Mutations in a minibinder against an Enterobacterales DUF3577 domain-containing protein

The target is a DUF3577 domain-containing protein from Enterobacterales.

Target sequence: MSENTTVLTKNDYFNLNIKGLGYLNNIRHVSTASGTFLSCVINALNGPGDNPVYVRFDITVVGKEATSLIGRCQKAVDEDKKVLLGFTLSNPSTDIFTLKRGDHAGEQRVSLKARLIKVDWIKIGQEKVYQAEQSDSMPPQNGITQKEYAENSF

Starting binder sequence: NEEEEDENGLQYMRVRPMTRRELKELARMLVDMIEEAKAKGGSPELIRELERYASYFFGKNPYEFLNQ

All structures here are computed rather than measured, so read every effect on binding as a prediction.

Q: What does E22V, in the binder's first helix, do?

A: This mutant scores far below its parent, the starting design. Binder E22 lies against target Y54 and hydrogen bonds to it, whereas the valine mutant cannot be placed reliably on the target. Valine is shorter, has no polar tip and suits helices poorly, and any of these could contribute. E22 stays.

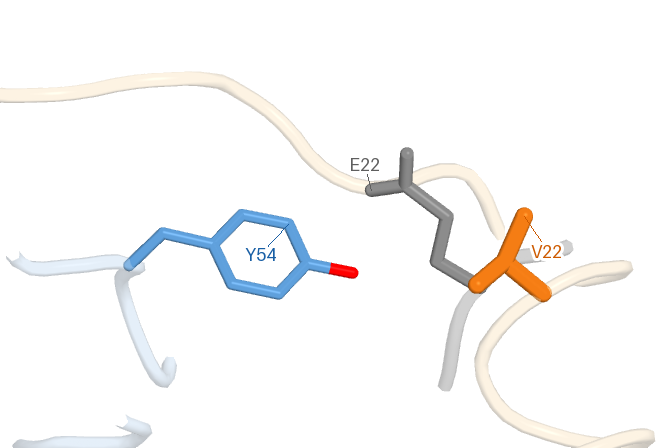
E22V laid onto the parent's pose near target Y54, with the old side chain gray, the new one orange and the target blue. Throughout, dashed lines are the polar contacts of just the one model drawn; some don't hold up in repeat predictions, and the text doesn't count them.

Q: How does the binder respond to Y12L, in the loop before its strand?

A: Predicted binding is essentially unchanged. The tyrosine rests against target F97, while leucine only grazes target R109. Binder M29 gains contact with target Y23, and binder E22 loses its hydrogen bond to target Y54, which suggests that this bond alone does not explain E22V. The parent is retained.

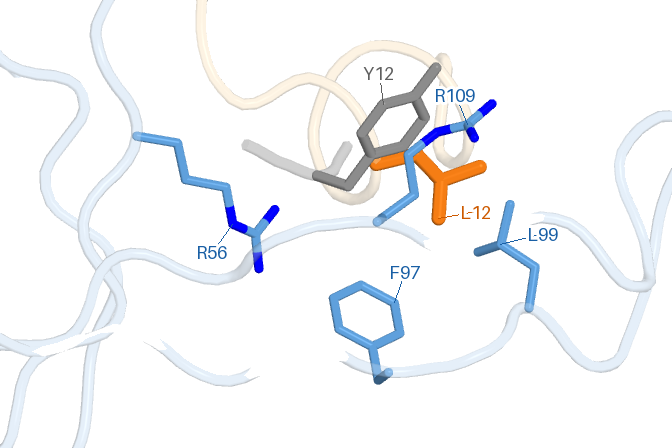
Y12L with target R56, F97, L99 and R109.

Q: What about M13R, one residue along?

A: M13R is predicted to stabilize the complex. Methionine sits against target V110 and S111, but arginine merely brushes target R56, so the local contacts do not explain the gain. The benefit may be indirect: binder E49 now hydrogen bonds to target W121 and binder M29 meets target Y23, although binder E22 loses its bond to target Y54. This mutant becomes the parent.

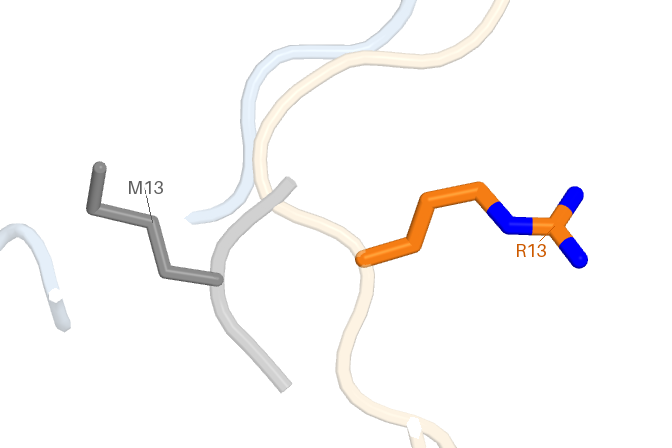
M13R, with the old binder laid onto the new pose.

Q: What happens with Y12A/E49M, which alters the loop and the second helix?

A: Predicted binding is reduced, and the pair is dropped. In this parent, binder Y12 contacts target R56, F97, R109 and S111 and hydrogen bonds to the target backbone at V110 and S111. Alanine offers only a backbone hydrogen bond to target R109. Binder E49, though close to the like-charged target D120, forms a salt bridge with target K19 and a hydrogen bond with target W121. Methionine leans on W121 but supplies neither polar interaction. Either mutation, or both, could be responsible.

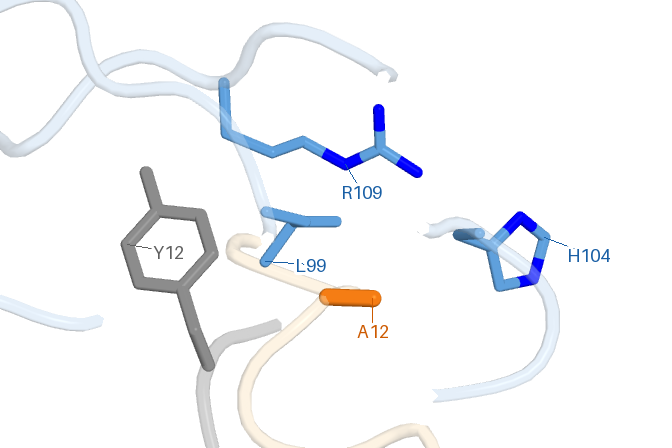
Y12A with target L99, H104 and R109, the old binder overlaid on the new pose.

Q: How does the loop mutation Q11P fare?

A: It scores level with the parent and is not kept. Binder Q11 makes a backbone hydrogen bond to target R56, while proline has no lasting contact. Binder N8 picks up a hydrogen bond to target R28, which may offset the loss.

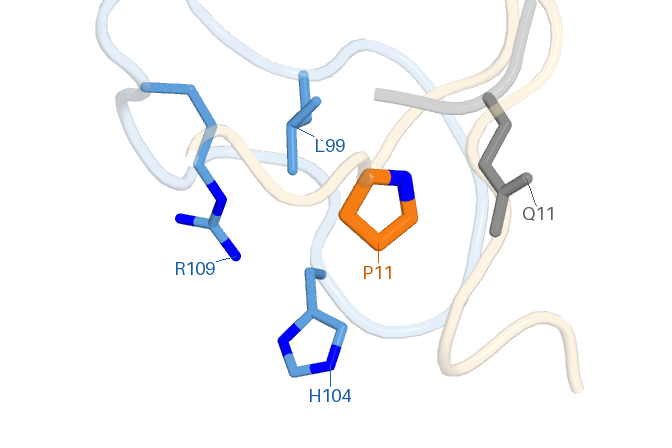
Q11P with target L99, H104 and R109, the old binder overlaid on the new pose.

Q: What is the effect of Y12I/Y56K, in the loop and the second helix?

A: Predicted binding stays about the same. Isoleucine trades the broad contacts of binder Y12 for contact with target H104 and a backbone hydrogen bond to target R109. Binder Y56 shares a backbone hydrogen bond with target G49, which lysine hardly reaches. Neither ring seems essential, hinting that E49M caused the earlier decline, though no mutant tests it alone. The parent stands.

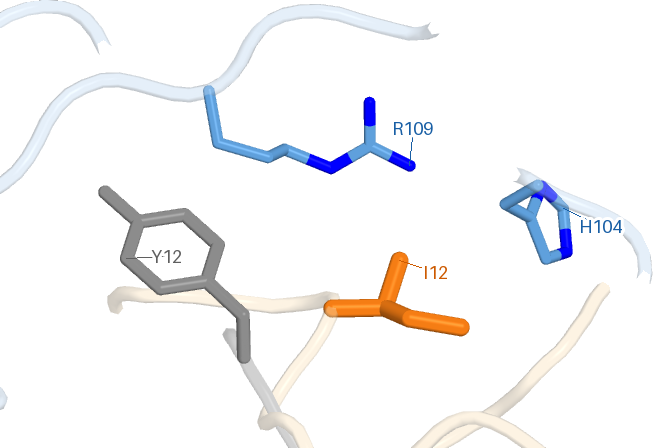
Y12I with target H104 and R109, the old binder overlaid on the new pose.

Q: What does R14L, just before the binder's strand, do?

A: Predicted binding is improved. Both residues make the same backbone hydrogen bond with target R56. Leucine removes a positive charge beside that arginine and may better suit the nonpolar target V110 and L112 nearby. Among other shifts, binder E22 regains its bond to target Y54 and binder Y56 bonds to the backbone of target G47, while binder Q11 exchanges target R56 for H104. R14L joins M13R in the parent.

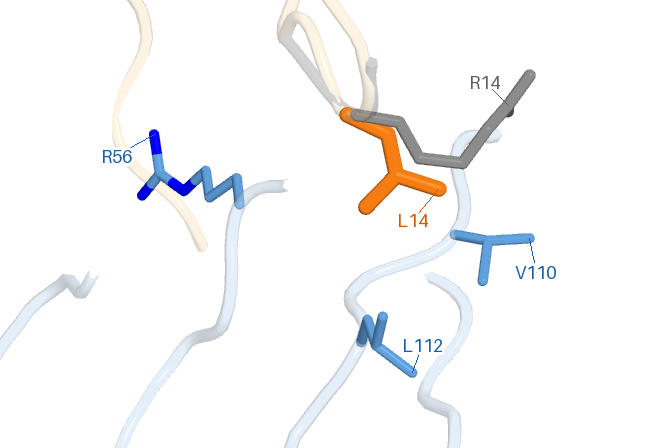
R14L with target R56, V110 and L112.

Q: How does L23M, in the first helix, compare?

A: The mutant and parent score alike. Leucine and methionine both lie against target P52, so either nonpolar side chain appears to serve. Binder Q11 and Y56 lose their contacts with target H104 and G47, respectively, at no evident cost. The parent keeps L23.

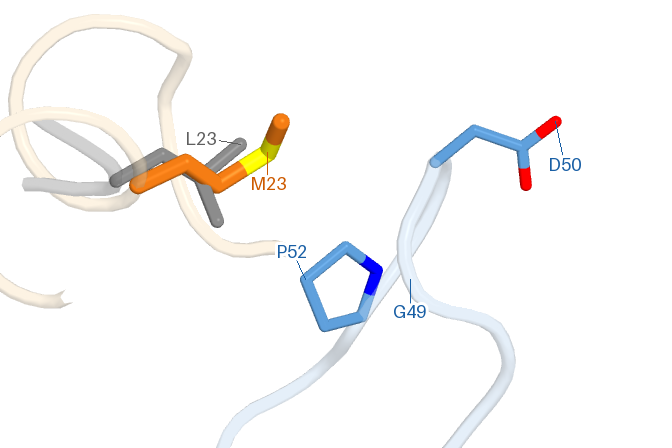
L23M with target G49, D50 and P52.

Q: What follows from G9N/M18S, in the loops on either side of the strand?

A: The pair is predicted to destabilize the complex severely, and no trustworthy bound arrangement emerges. Binder G9 has no regular partner, but binder M18 nestles among target L45, P52, V53 and Y54 and shares a backbone hydrogen bond with P52. Small, polar serine could hardly fill that hydrophobic patch. M18S is therefore the likelier cause, although G9N cannot be excluded. Neither is kept.

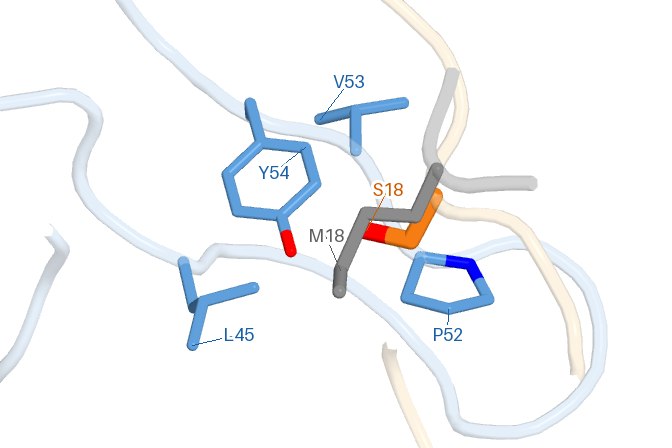
M18S with target L45, P52, V53 and Y54.

Q: And L26V/S43T, in the first helix and the loop after it?

A: There is little change in predicted binding. Binder L26 touches target L45 and L84, and valine holds on to L45 while meeting target Y23 instead of L84. Neither serine nor threonine at binder position 43 engages the target steadily. This nonpolar surface seems to accept a smaller side chain. The parent remains.

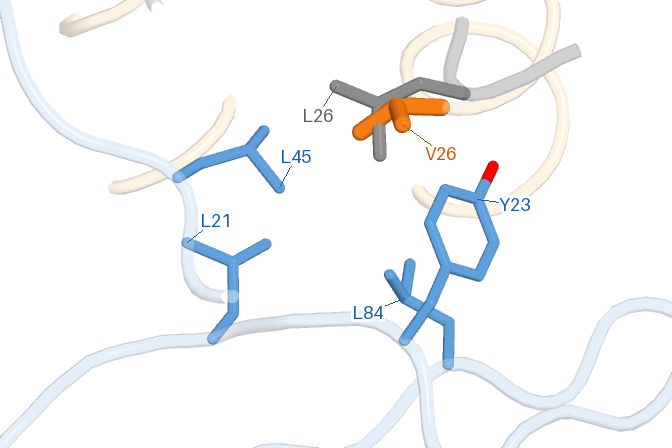
L26V with target L21, Y23, L45 and L84.

Q: What does L26A do at the same position?

A: It scores about even with the parent. Alanine makes only glancing contact with target Y23 and L45, and the binder shifts, bringing its L30 against target L21 and its M33 against target V129. This repacking may compensate for the missing leucine. Binder E22 again loses its hydrogen bond without a net penalty. L26A is not adopted.

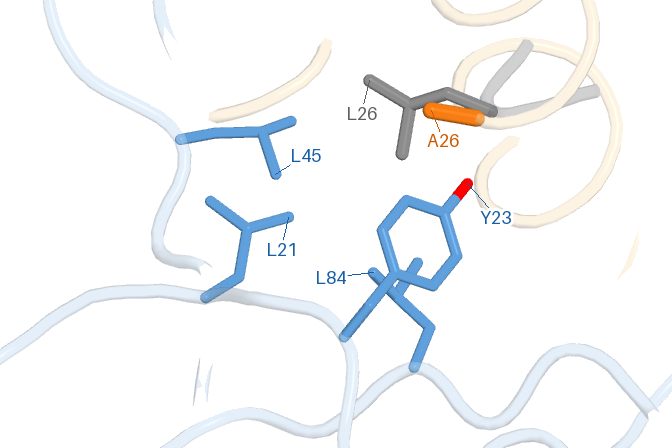
L26A with target L21, Y23, L45 and L84.

Q: How does Y56I, in the second helix, turn out?

A: It is predicted neither to stabilize nor to destabilize the complex. The tyrosine lies on target G47 and bonds to its backbone, whereas isoleucine just skims target G49. Binder F57 settles against G49, perhaps making up the difference. Y56 stays.

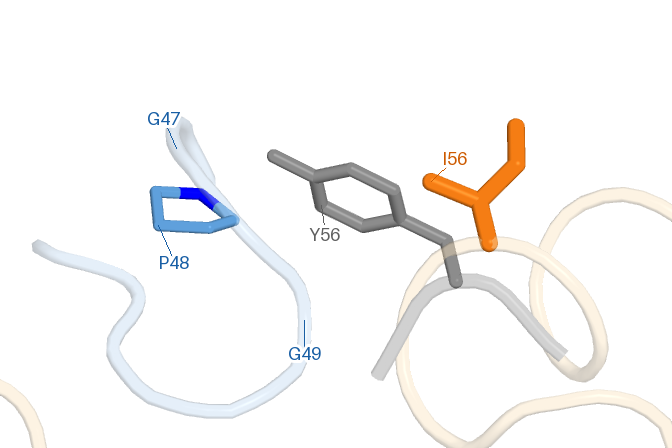
Y56I with target G47, P48 and G49.

Q: What comes of G9D, in the binder's N-terminal loop?

A: Predicted binding is effectively unchanged. Glycine has no consistent contact, and aspartate only fringes target L99 and R109. No salt bridge with that arginine appears, so the added charge seems to contribute little. The parent is retained.

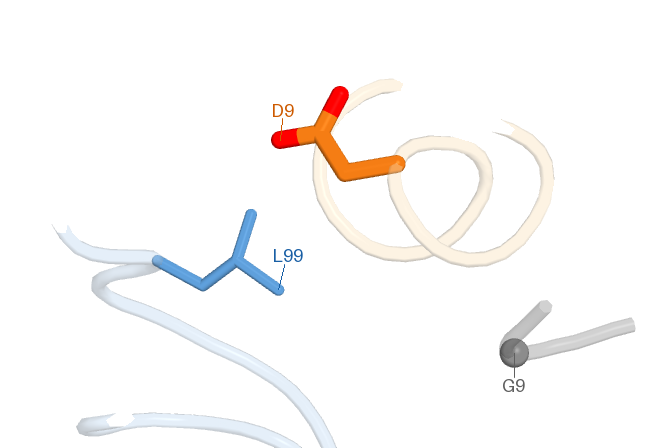
G9D with target L99, the old binder overlaid on the new pose.

Q: What about F58P, in the loop after the second helix?

A: This mutant scores above the parent. Phenylalanine finds no stable partner on the target, while proline rests against target D50, which binder L23 now reaches too. Proline restricts the backbone and may steady the binder beside this target loop. That apparently outweighs losses elsewhere, including the contact between binder M18 and target V53. The parent is now M13R/R14L/F58P.

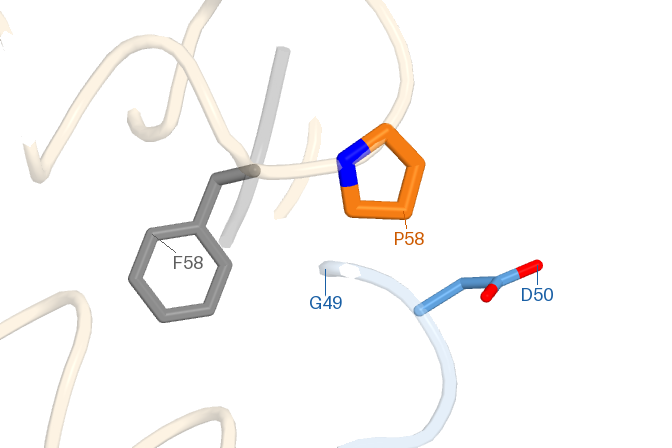
F58P with target G49 and D50, the old binder overlaid on the new pose.

Q: How does Q11K, in the N-terminal loop, affect the design?

A: It leaves predicted binding about where it was. Glutamine scarcely reaches target H104 in this parent, and lysine makes no persistent contact, so little seems to be at stake. Binder L14 also loses contact with target V110. The mutation is set aside.

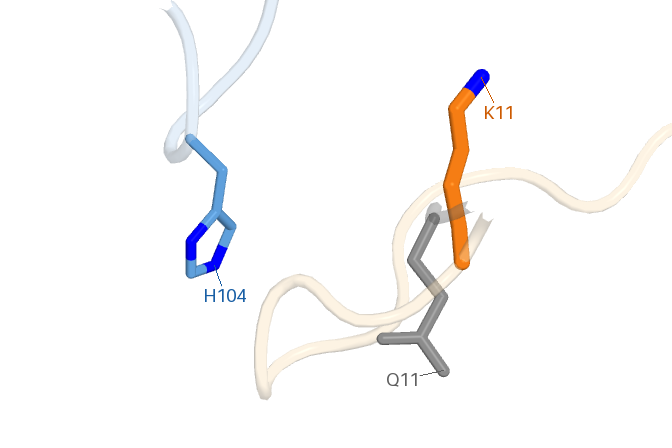
Q11K with target H104.

Q: What does E3N, near the binder's N terminus, do?

A: The mutant scores on a par with the parent, which stays. Neither glutamate nor asparagine settles on the target, which probably explains why removing the charge matters so little.

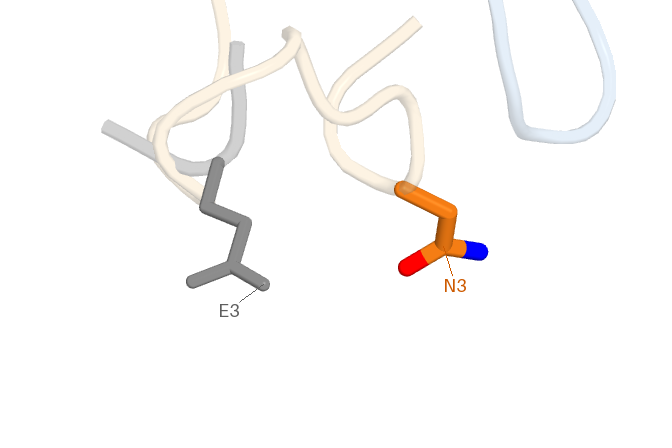
E3N, with the old binder laid onto the new pose.

Q: What happens when the loop and first helix change together in Q11P/L23M?

A: The combination improves predicted binding and becomes the parent. Proline gives up a faint contact with target H104, and methionine covers target D50 and P52 just as leucine does. Binder M18, however, recovers its contact with target V53, so a subtly better fit is plausible. Each mutation alone is neutral in an earlier parent lacking F58P, and neither can take the credit here.

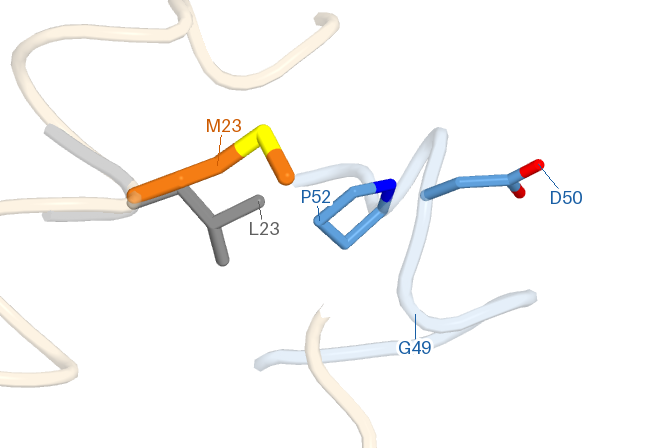
L23M in the double mutant, with target G49, D50 and P52.

Q: How does E7V, in the N-terminal loop, fare?

A: Predicted binding shows no clear change. Glutamate has no sustained contact, while valine meets target N25. Binder E3 and P11 also reach target R101 and H104, respectively. These peripheral contacts seem to add little, and E7V is not kept.

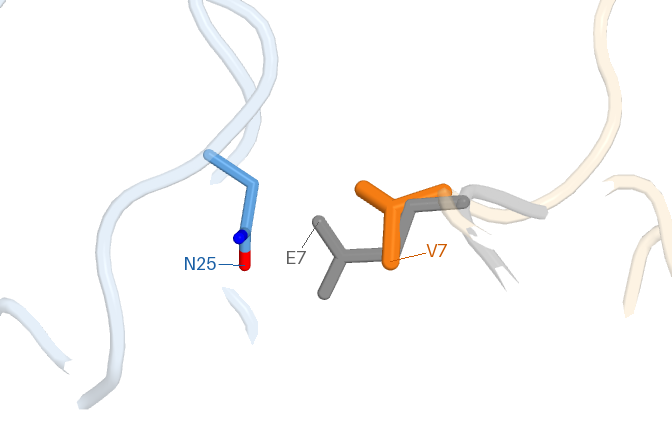
E7V with target N25.

The best design carries Q11P/M13R/R14L/L23M/F58P. It scores far above the starting binder, and its interface is predicted with confidence.

Final binder sequence: NEEEEDENGLPYRLVRPMTRREMKELARMLVDMIEEAKAKGGSPELIRELERYASYFPGKNPYEFLNQ

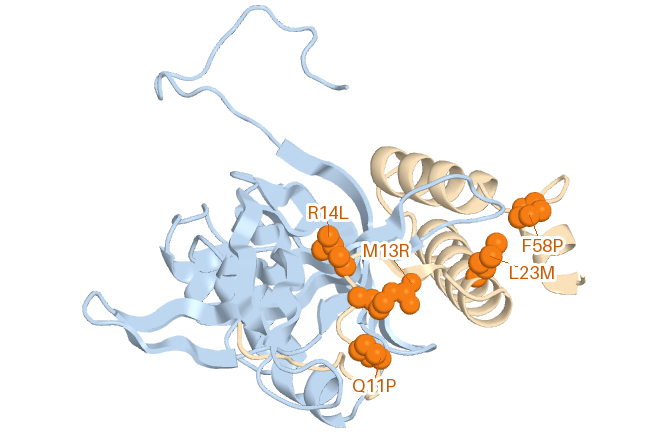
The whole final complex, with the target pale blue, the binder pale orange and the side chains that differ from the start as orange spheres.

The predictions favor a binder whose backbone pairs with the target's, through binder positions 14, 16 and 18 and target R56, Y54 and P52, respectively. Around this pairing they favor a large nonpolar side chain at binder position 18, glutamate at 22, leucine over arginine at 14, and arginine over methionine at 13, the last for unclear reasons.

In the modeled helices, binder L26 and M29 cover target L84, while binder M33, L46 and L50 surround target W121 and binder Y53 meets target L21. Hydrophobic side chains appear to suit these sites, though only position 26 is varied, and it tolerates smaller ones. Binder E49 adds polar links to target K19 and W121. Beside target D50 and P52, the predictions favor proline at binder position 58, and methionine at 23 when accompanied by proline at 11.

The binder mutations they argue against are E22V and the pairs G9N/M18S and Y12A/E49M. Single substitutions at binder positions 3, 7, 9, 11, 12 and 56 bring no predicted gain, even when they add contacts.